Student: The target is a bacterial endonuclease domain-containing protein, or possibly one domain of it: MNKKYIQVARKLRKELTPAEKLVWQHLRRKQLLGLKFRRQAPIGKYIVDFACFEKRLVIEIDGGQHAEDIKEKDEERDEFLRQQGFKVFRFWNVDVYKNIRGVLESVVDYLSLPSP

The starting binder is a helical miniprotein of 91 residues: NEAEHRLSPEEMELLGRLLNYMATTRRPREKRALVRAFREFARENGLDVDPFDARAAKRAVFALSPRAQMDILDRLVDALLQAEKEEKAAQ

Computed backbone of the complex, before any changes:
């Protein structure tokens, strides 16, 4: 990989957004049910905030003040992701800050459901 | 050829993080450099997106061709490194 990309990647590992940092702190190192999550993960033409490819799970963190303006575009994206077999969780920044436990429990509850 | 130049998962992550950093950094020299590079790229590629809205910027960029994605990745990396060098020289 290009050396300048490695240099910038190292710099940016320190520069997480508060919501991204809080969620990542609970997903990293396979600590959620032993599953590997990736940040900024590519799925088709989209890049998602967090993905677990083993379980086909996507976690999206939305900035709430623009939700109505981009809701239609999110619908197309979410439909594409669902067509690829992904379950999409979408949480507001505020919900992450106020209730990270509830955010994680929603994901864990889903992942704990028995397969048919 | 289909095997040619696509962003690796690591490069995709880096591009997404750069777009987040462009929108959120409080370092004015770096922010100005990143926003300038992004606006030049957006004009060339017909994007009408707010560089201060990381989610919108990521959505727009990752809808483009792999070649365009590599182009903006390289521009943002160069802009950030140059701004960082200038900031260190001013200390």
């Amino acid at each position: 990989m290009n050396k300048k990309y490695i240099q910038v990647a190292r710099k940016l590992r320190k520069e997480l957004t508060p919501a991204e940092k809080l969620v990542w702190q609970h997903l990293r190192r396979k600590q959620l049910l032993g599953l590997k999550f990736r940040r900024q993960a590519p799925i088709g033409k989209y890049i998602v905030d967090f993905a677990c490819f083993e379980k086909r799970l996507v976690i999206e963190i939305d900035g709430g003040q623009h939700a109505e303006d981009i809701k239609e575009k999110d619908e197309e994206r979410d439909e594409f992701l669902r067509q690829q077999g992904f379950k999409v969780f979408r949480f507001w920044n505020v919900d992450v800050y106020k209730n990270i436990r509830g955010v994680l429990e929603s994901v864990v509850d889903y992942l704990s459901l028995p397969s048919p | 050829n289909e095997a040619e130049h696509r962003l690796s998962p690591e490069e995709m992550e880096l591009l997404g993080r750069l777009l987040n950093y462009m929108a959120t950094t409080r370092r004015p020299r770096e922010k100005r450099a990143l926003v300038r590079a992004f606006r030049e790229f957006a004009r060339e590629n017909g994007l009408d997106v707010d560089p201060f809205d990381a989610r919108a910027a990521k959505r727009a960029v990752f809808a483009l061709s792999p070649r365009a994605q590599m182009d903006i990745l390289d521009r943002l990396v160069d802009a950030l490194l140059q701004a960082e060098k200038e900031e260190k020289a001013a200390q």

Where does it sit?

Tutor: Binder helices 1 and 4 flank the target's first helix, from Lys4 to Glu15, while helix 3 reaches the strands and loops around target Ile47 and Asp62. All structures and outcomes here are computed, not measured.

Student: What does the first step do, with threonine in place of binder Arg17 and isoleucine in place of Leu81?

Tutor: It is predicted to be neutral. Thr17 keeps target Leu12 but loses the hydrogen bond to its backbone, and Ile81 lets go of target Gln7. Removing a positive charge near target Arg39 may compensate.

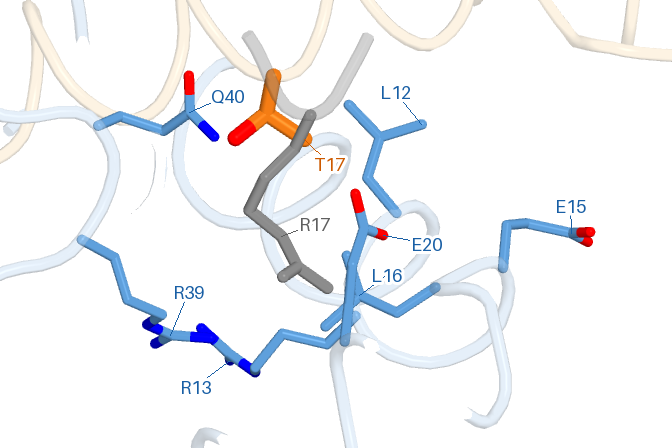
Threonine in place of Arg17 near target Leu12 and Arg39, with the old side chain gray, the new orange and target residues blue. Dashes in these pictures mark polar contacts in a single prediction; only those that persist from model to model count as bonds in the text.

Student: And tyrosine in place of Glu13?

Tutor: Predicted binding hardly changes. The salt bridge to target Arg39 goes and the ring settles against target Arg77, perhaps an even trade.

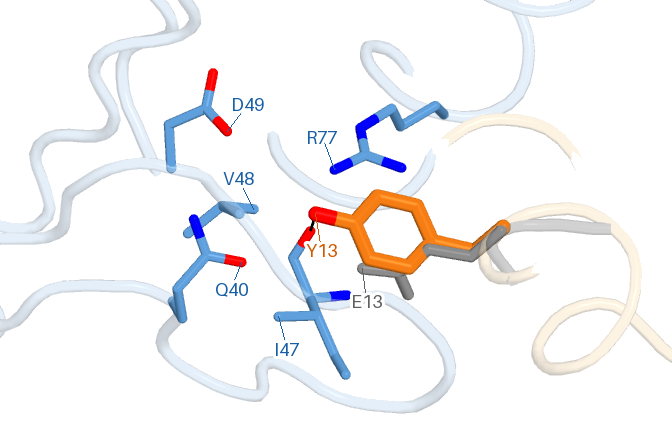
Tyrosine in place of Glu13, with target Gln40 and Arg77.

Student: Tyrosine in place of Phe62, glutamate in place of Ala63 and glutamine in place of Asp74?

Tutor: Again predicted to be neutral. Tyr62 only grazes target Ile47, and Glu63 makes no lasting contact. Gln74 gives up the salt bridge to target Lys4 but still hydrogen-bonds to Tyr5.

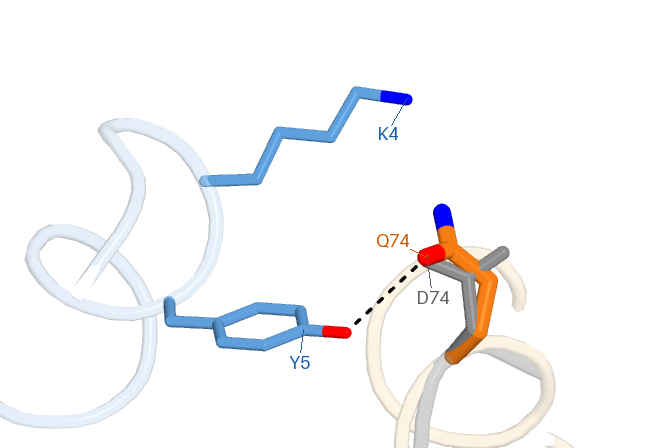
Glutamine in place of Asp74, with target Lys4 and Tyr5.

Student: Asparagine in place of Phe62?

Tutor: The modelled interface improves, making this the best design so far. Like the ring, asparagine rests against target Ile47, but its amide also hydrogen-bonds to the backbone of target Gly44, a likely source of the gain.

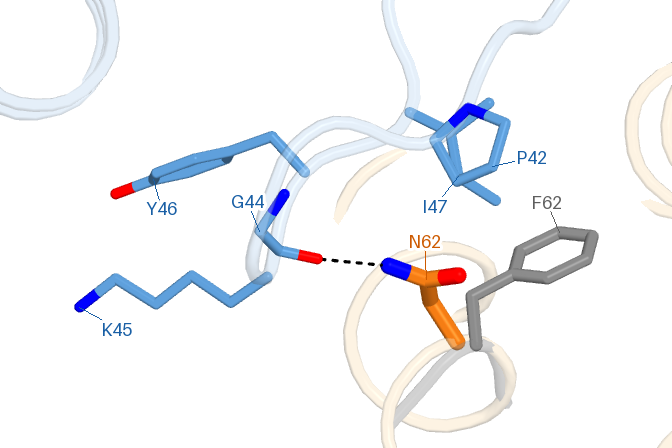
Asparagine in place of Phe62, with target Gly44 and Ile47.

Student: Valine in place of Leu14?

Tutor: The modelled interaction is about as strong, so leucine stays. Valine keeps target Ala9 and trades Tyr5 and Val8 for Met1; a smaller nonpolar group seems tolerated.

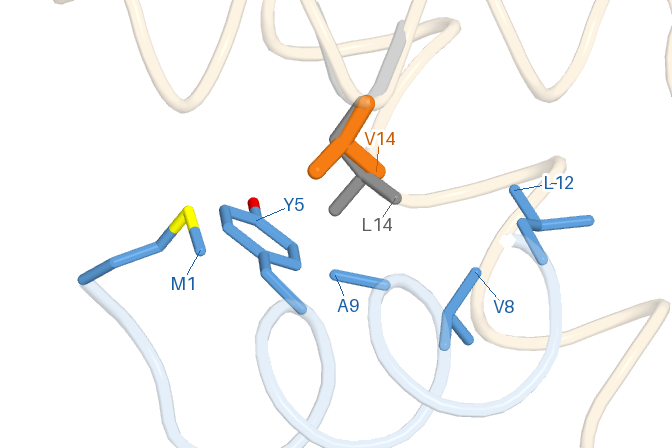
Valine in place of Leu14, with target Met1, Tyr5, Val8 and Ala9.

Student: Phenylalanine in place of Arg17 and tyrosine in place of Leu73?

Tutor: This is a far poorer predicted binder, with no reliable placement on the target. Arg17 lay against target Leu12 and Leu16, and Leu73 against target Tyr5. Either rigid ring might crowd that fit.

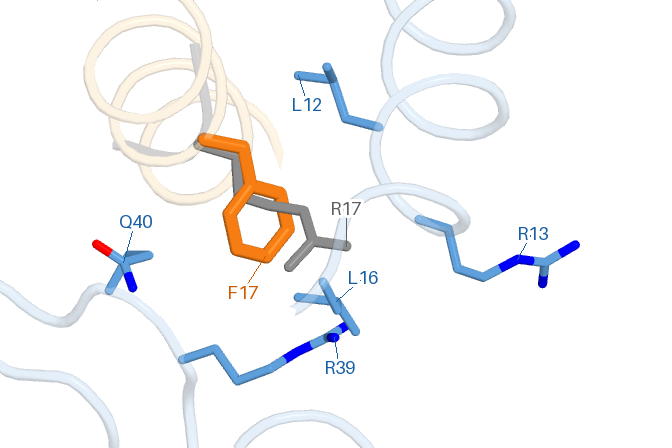
Phenylalanine in place of Arg17, with target Leu12 and Leu16.

Student: Glutamate in place of Pro9 and tyrosine in place of Asn62?

Tutor: The pair is predicted to weaken binding. Position 9 leaves target Arg38, while Tyr62 loses the Gly44 backbone bond and merely brushes the target. Either loss could matter.

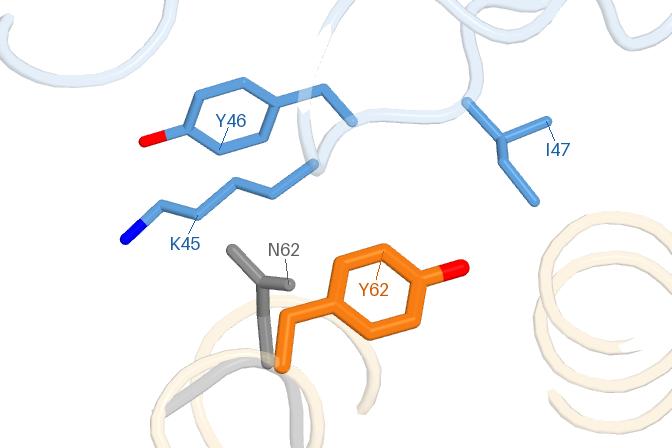
Tyrosine in place of Asn62, with target Lys45, Tyr46 and Ile47.

Student: Methionine in place of Arg17 and serine in place of Ala63?

Tutor: This step is predicted to be beneficial, and both carry forward. Flexible, uncharged Met17 nestles against target Ala9, Leu12 and Arg13, ending the like-charge encounter with Arg39. Ser63 has no steady contact, so methionine is the likelier contributor, though it is not isolated.

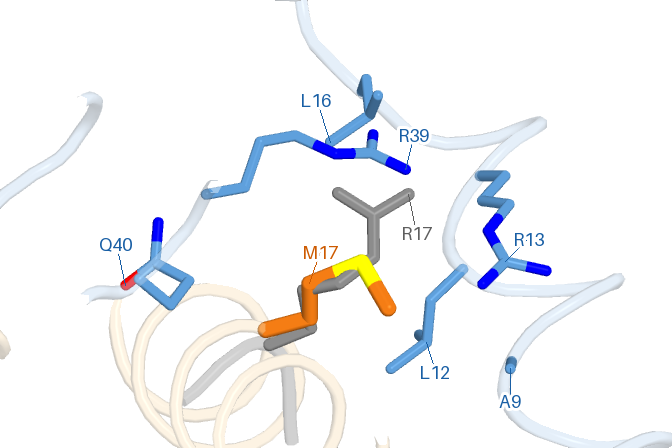
Methionine in place of Arg17, with target Ala9, Leu12, Arg13 and Arg39.

Student: Arginine in place of Leu14 and aspartate in place of Glu84?

Tutor: The modelled interface deteriorates sharply, leaving the binder's position uncertain. Arginine would push a charge among target Tyr5, Val8 and Ala9, and aspartate may fall short of Glu84's salt-bridge partner, target Lys11.

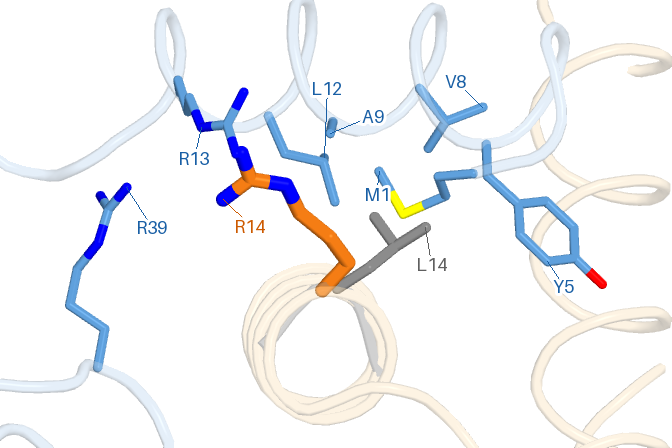
Arginine in place of Leu14, with target Tyr5, Val8 and Ala9.

Student: Aspartate in place of Arg59, tyrosine in place of Val77 and glutamine in place of Leu81?

Tutor: Together they are predicted to be deleterious. Asp59 gains a salt bridge to target Arg77, and Tyr77 a hydrogen bond to the target's Lys4 backbone. But Gln81 loses target Lys4 and Gln7, and binder Asp78 loses its salt bridge to Lys4. The looser grip on that helix may outweigh the gains.

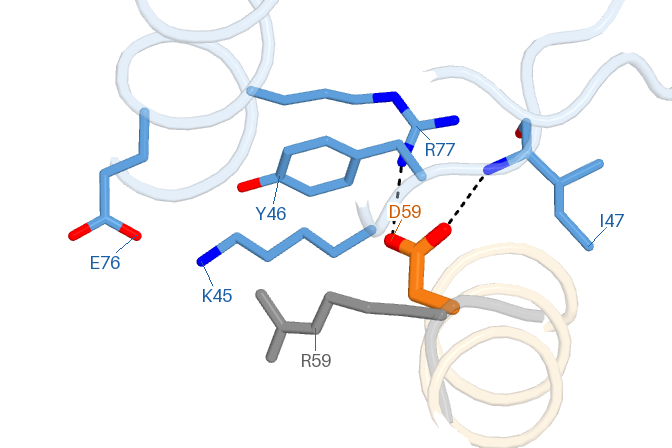
Aspartate in place of Arg59, with target Tyr46, Ile47 and Arg77.

Student: Valine in place of Leu14, tryptophan in place of Leu81 and methionine in place of Glu84?

Tutor: The modelled interaction gets stronger, and all three join the best design so far. Trp81 covers target Lys4, Gln7 and Val8, as leucine did, and adds a hydrogen bond to Gln7. Met84 lies along target Lys11 without the former salt bridge. Val14, now against target Tyr5, was neutral alone earlier, which points toward the helix 4 pair.

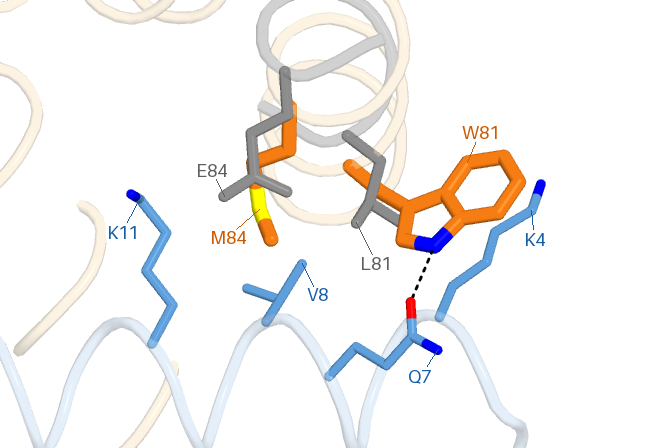
Tryptophan in place of Leu81 and methionine in place of Glu84, with target Lys4, Gln7, Val8 and Lys11.

Student: Aspartate in place of both Glu11 and Glu13?

Tutor: That is predicted to weaken binding greatly. Shorter Asp13 still pairs with target Arg39 but no longer with Arg13. Asp11 gains a hydrogen bond to target Tyr5, while binder Glu10's backbone loses its own. These shifts hardly explain so large a drop.

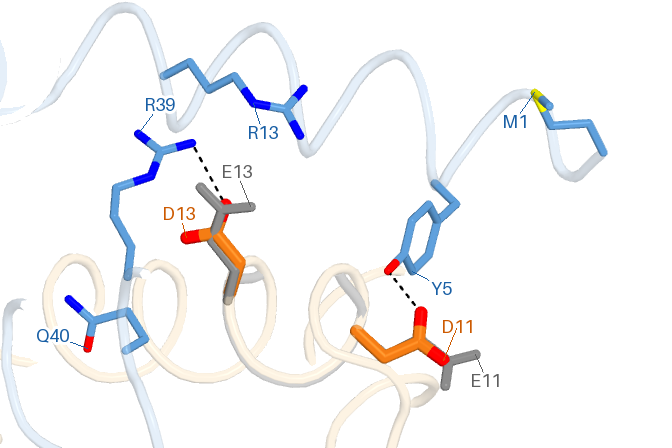
Aspartate in place of Glu11 and Glu13, with target Tyr5, Arg13 and Arg39.

Student: Isoleucine in place of Glu13 and valine in place of Tyr21?

Tutor: The result is a much poorer predicted binder, with no trustworthy docking. Isoleucine cannot form Glu13's salt bridges, and valine is probably too small to span target Lys11, Leu12 and Glu15 as Tyr21 did. Position 13 earlier tolerated losing its charge, so Tyr21 may matter more.

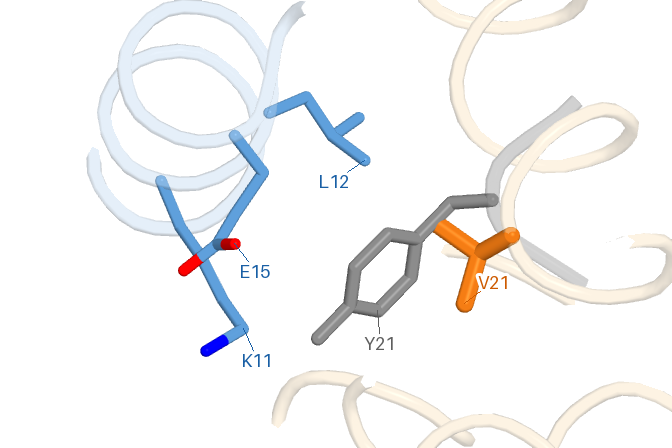
Valine in place of Tyr21, with target Lys11, Leu12 and Glu15.

Student: Valine in place of Leu18 and glutamate in place of Lys85?

Tutor: They are predicted to strengthen binding, and both are kept. Val18 meets target Leu12 as leucine did, and Glu85 only skims target Gln7. The contacts explain little, though a negative charge may suit this lysine-rich target helix.

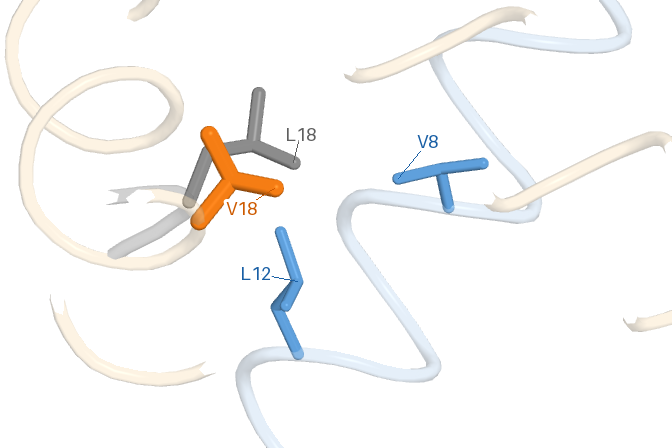
Valine in place of Leu18, with target Val8 and Leu12.

Student: Asparagine in place of Asp78 and glutamate in place of Gln82?

Tutor: The predicted effect is neutral, so neither is kept. Asn78 forfeits the salt bridge to target Lys4, and position 82 stays clear of the target. That bridge looks dispensable here.

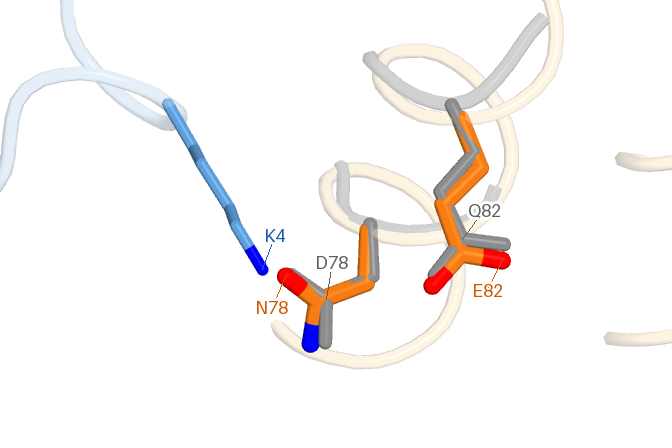
Asparagine in place of Asp78 and glutamate in place of Gln82, with target Lys4.

Student: Serine in place of Pro9, arginine in place of Glu13 and asparagine in place of Arg55?

Tutor: This is predicted to be strongly deleterious. Arg55 formed salt bridges with target Glu60, Asp62 and Asp74, whereas neutral Asn55 scarcely reaches Asp62. Ser9 leaves target Arg38, and Arg13 brings positive charge where glutamate paired with target arginines. All three could contribute.

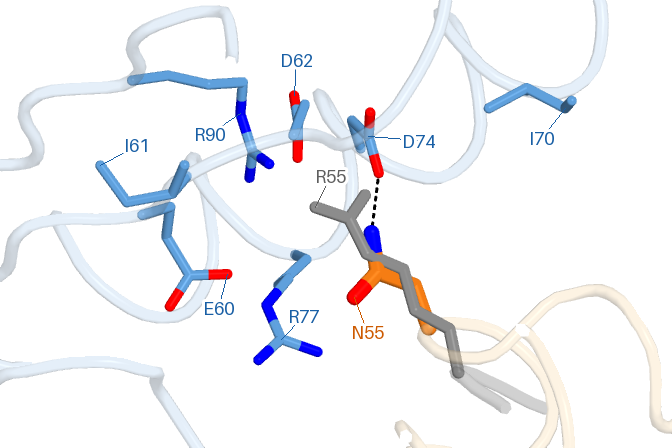
Asparagine in place of Arg55, with target Glu60, Asp62 and Asp74.

Student: Threonine in place of Asn20 and glutamate in place of Arg59?

Tutor: The modelled interaction gets weaker. Position 20 remains marginal. Glu59 leaves target Lys45 for Tyr46 and a salt bridge with Arg77, while binder Met12 loses target Ile47. As with aspartate at 59, the new bridge may come at the expense of fit elsewhere.

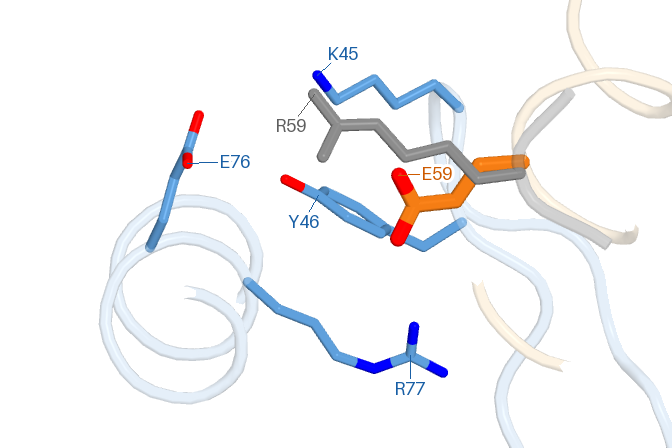
Glutamate in place of Arg59, with target Lys45, Tyr46 and Arg77.

Student: Aspartate in place of Asn20, serine in place of Arg27 and tyrosine in place of Asn62?

Tutor: The modelled interface deteriorates badly. Asp20 hydrogen-bonds to target Gln40 but sits near the like charge of Glu20. Ser27 drops the salt bridge to target Glu15. Tyr62 lies against the target but loses the backbone bonds to Gly44 and Tyr46. The blame cannot be apportioned.

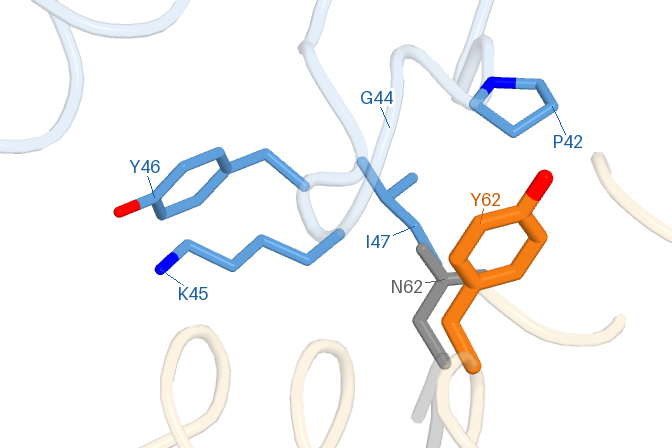
Tyrosine in place of Asn62, with target Gly44, Tyr46 and Ile47.

Student: Which design is best overall?

Tutor: The one carrying Val14, Met17, Val18, Asn62, Ser63, Trp81, Met84 and Glu85. It is a far better predicted binder than the start, with a confidently modelled interface: NEAEHRLSPEEMEVLGMVLNYMATTRRPREKRALVRAFREFARENGLDVDPFDARAAKRAVNSLSPRAQMDILDRLVDALWQAMEEEKAAQ

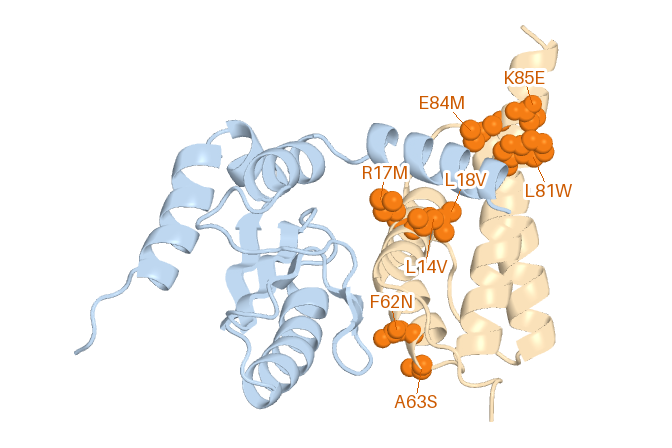
The final complex, with the target pale blue, the binder pale orange and side chains differing from the start as orange spheres.

Student: What does this target want from a binder?

Tutor: The predictions favor nonpolar cover for its first helix: modest side chains at binder positions 14 and 18, flexible methionine at 17 and 84, and aromatics at 21 and 81. They favor asparagine at 62 for the target backbone near Gly44, glutamate at 13 facing target arginines, and arginine at 27 and 55 facing target carboxylates.

They disfavor charge at 14, rings at 62, acids at 59, added bulk at 17 and 73 together, and shortening 13, 21, 27 or 55. Most of these preferences come from combined substitutions; asparagine at 62 is the only predicted gain seen in isolation.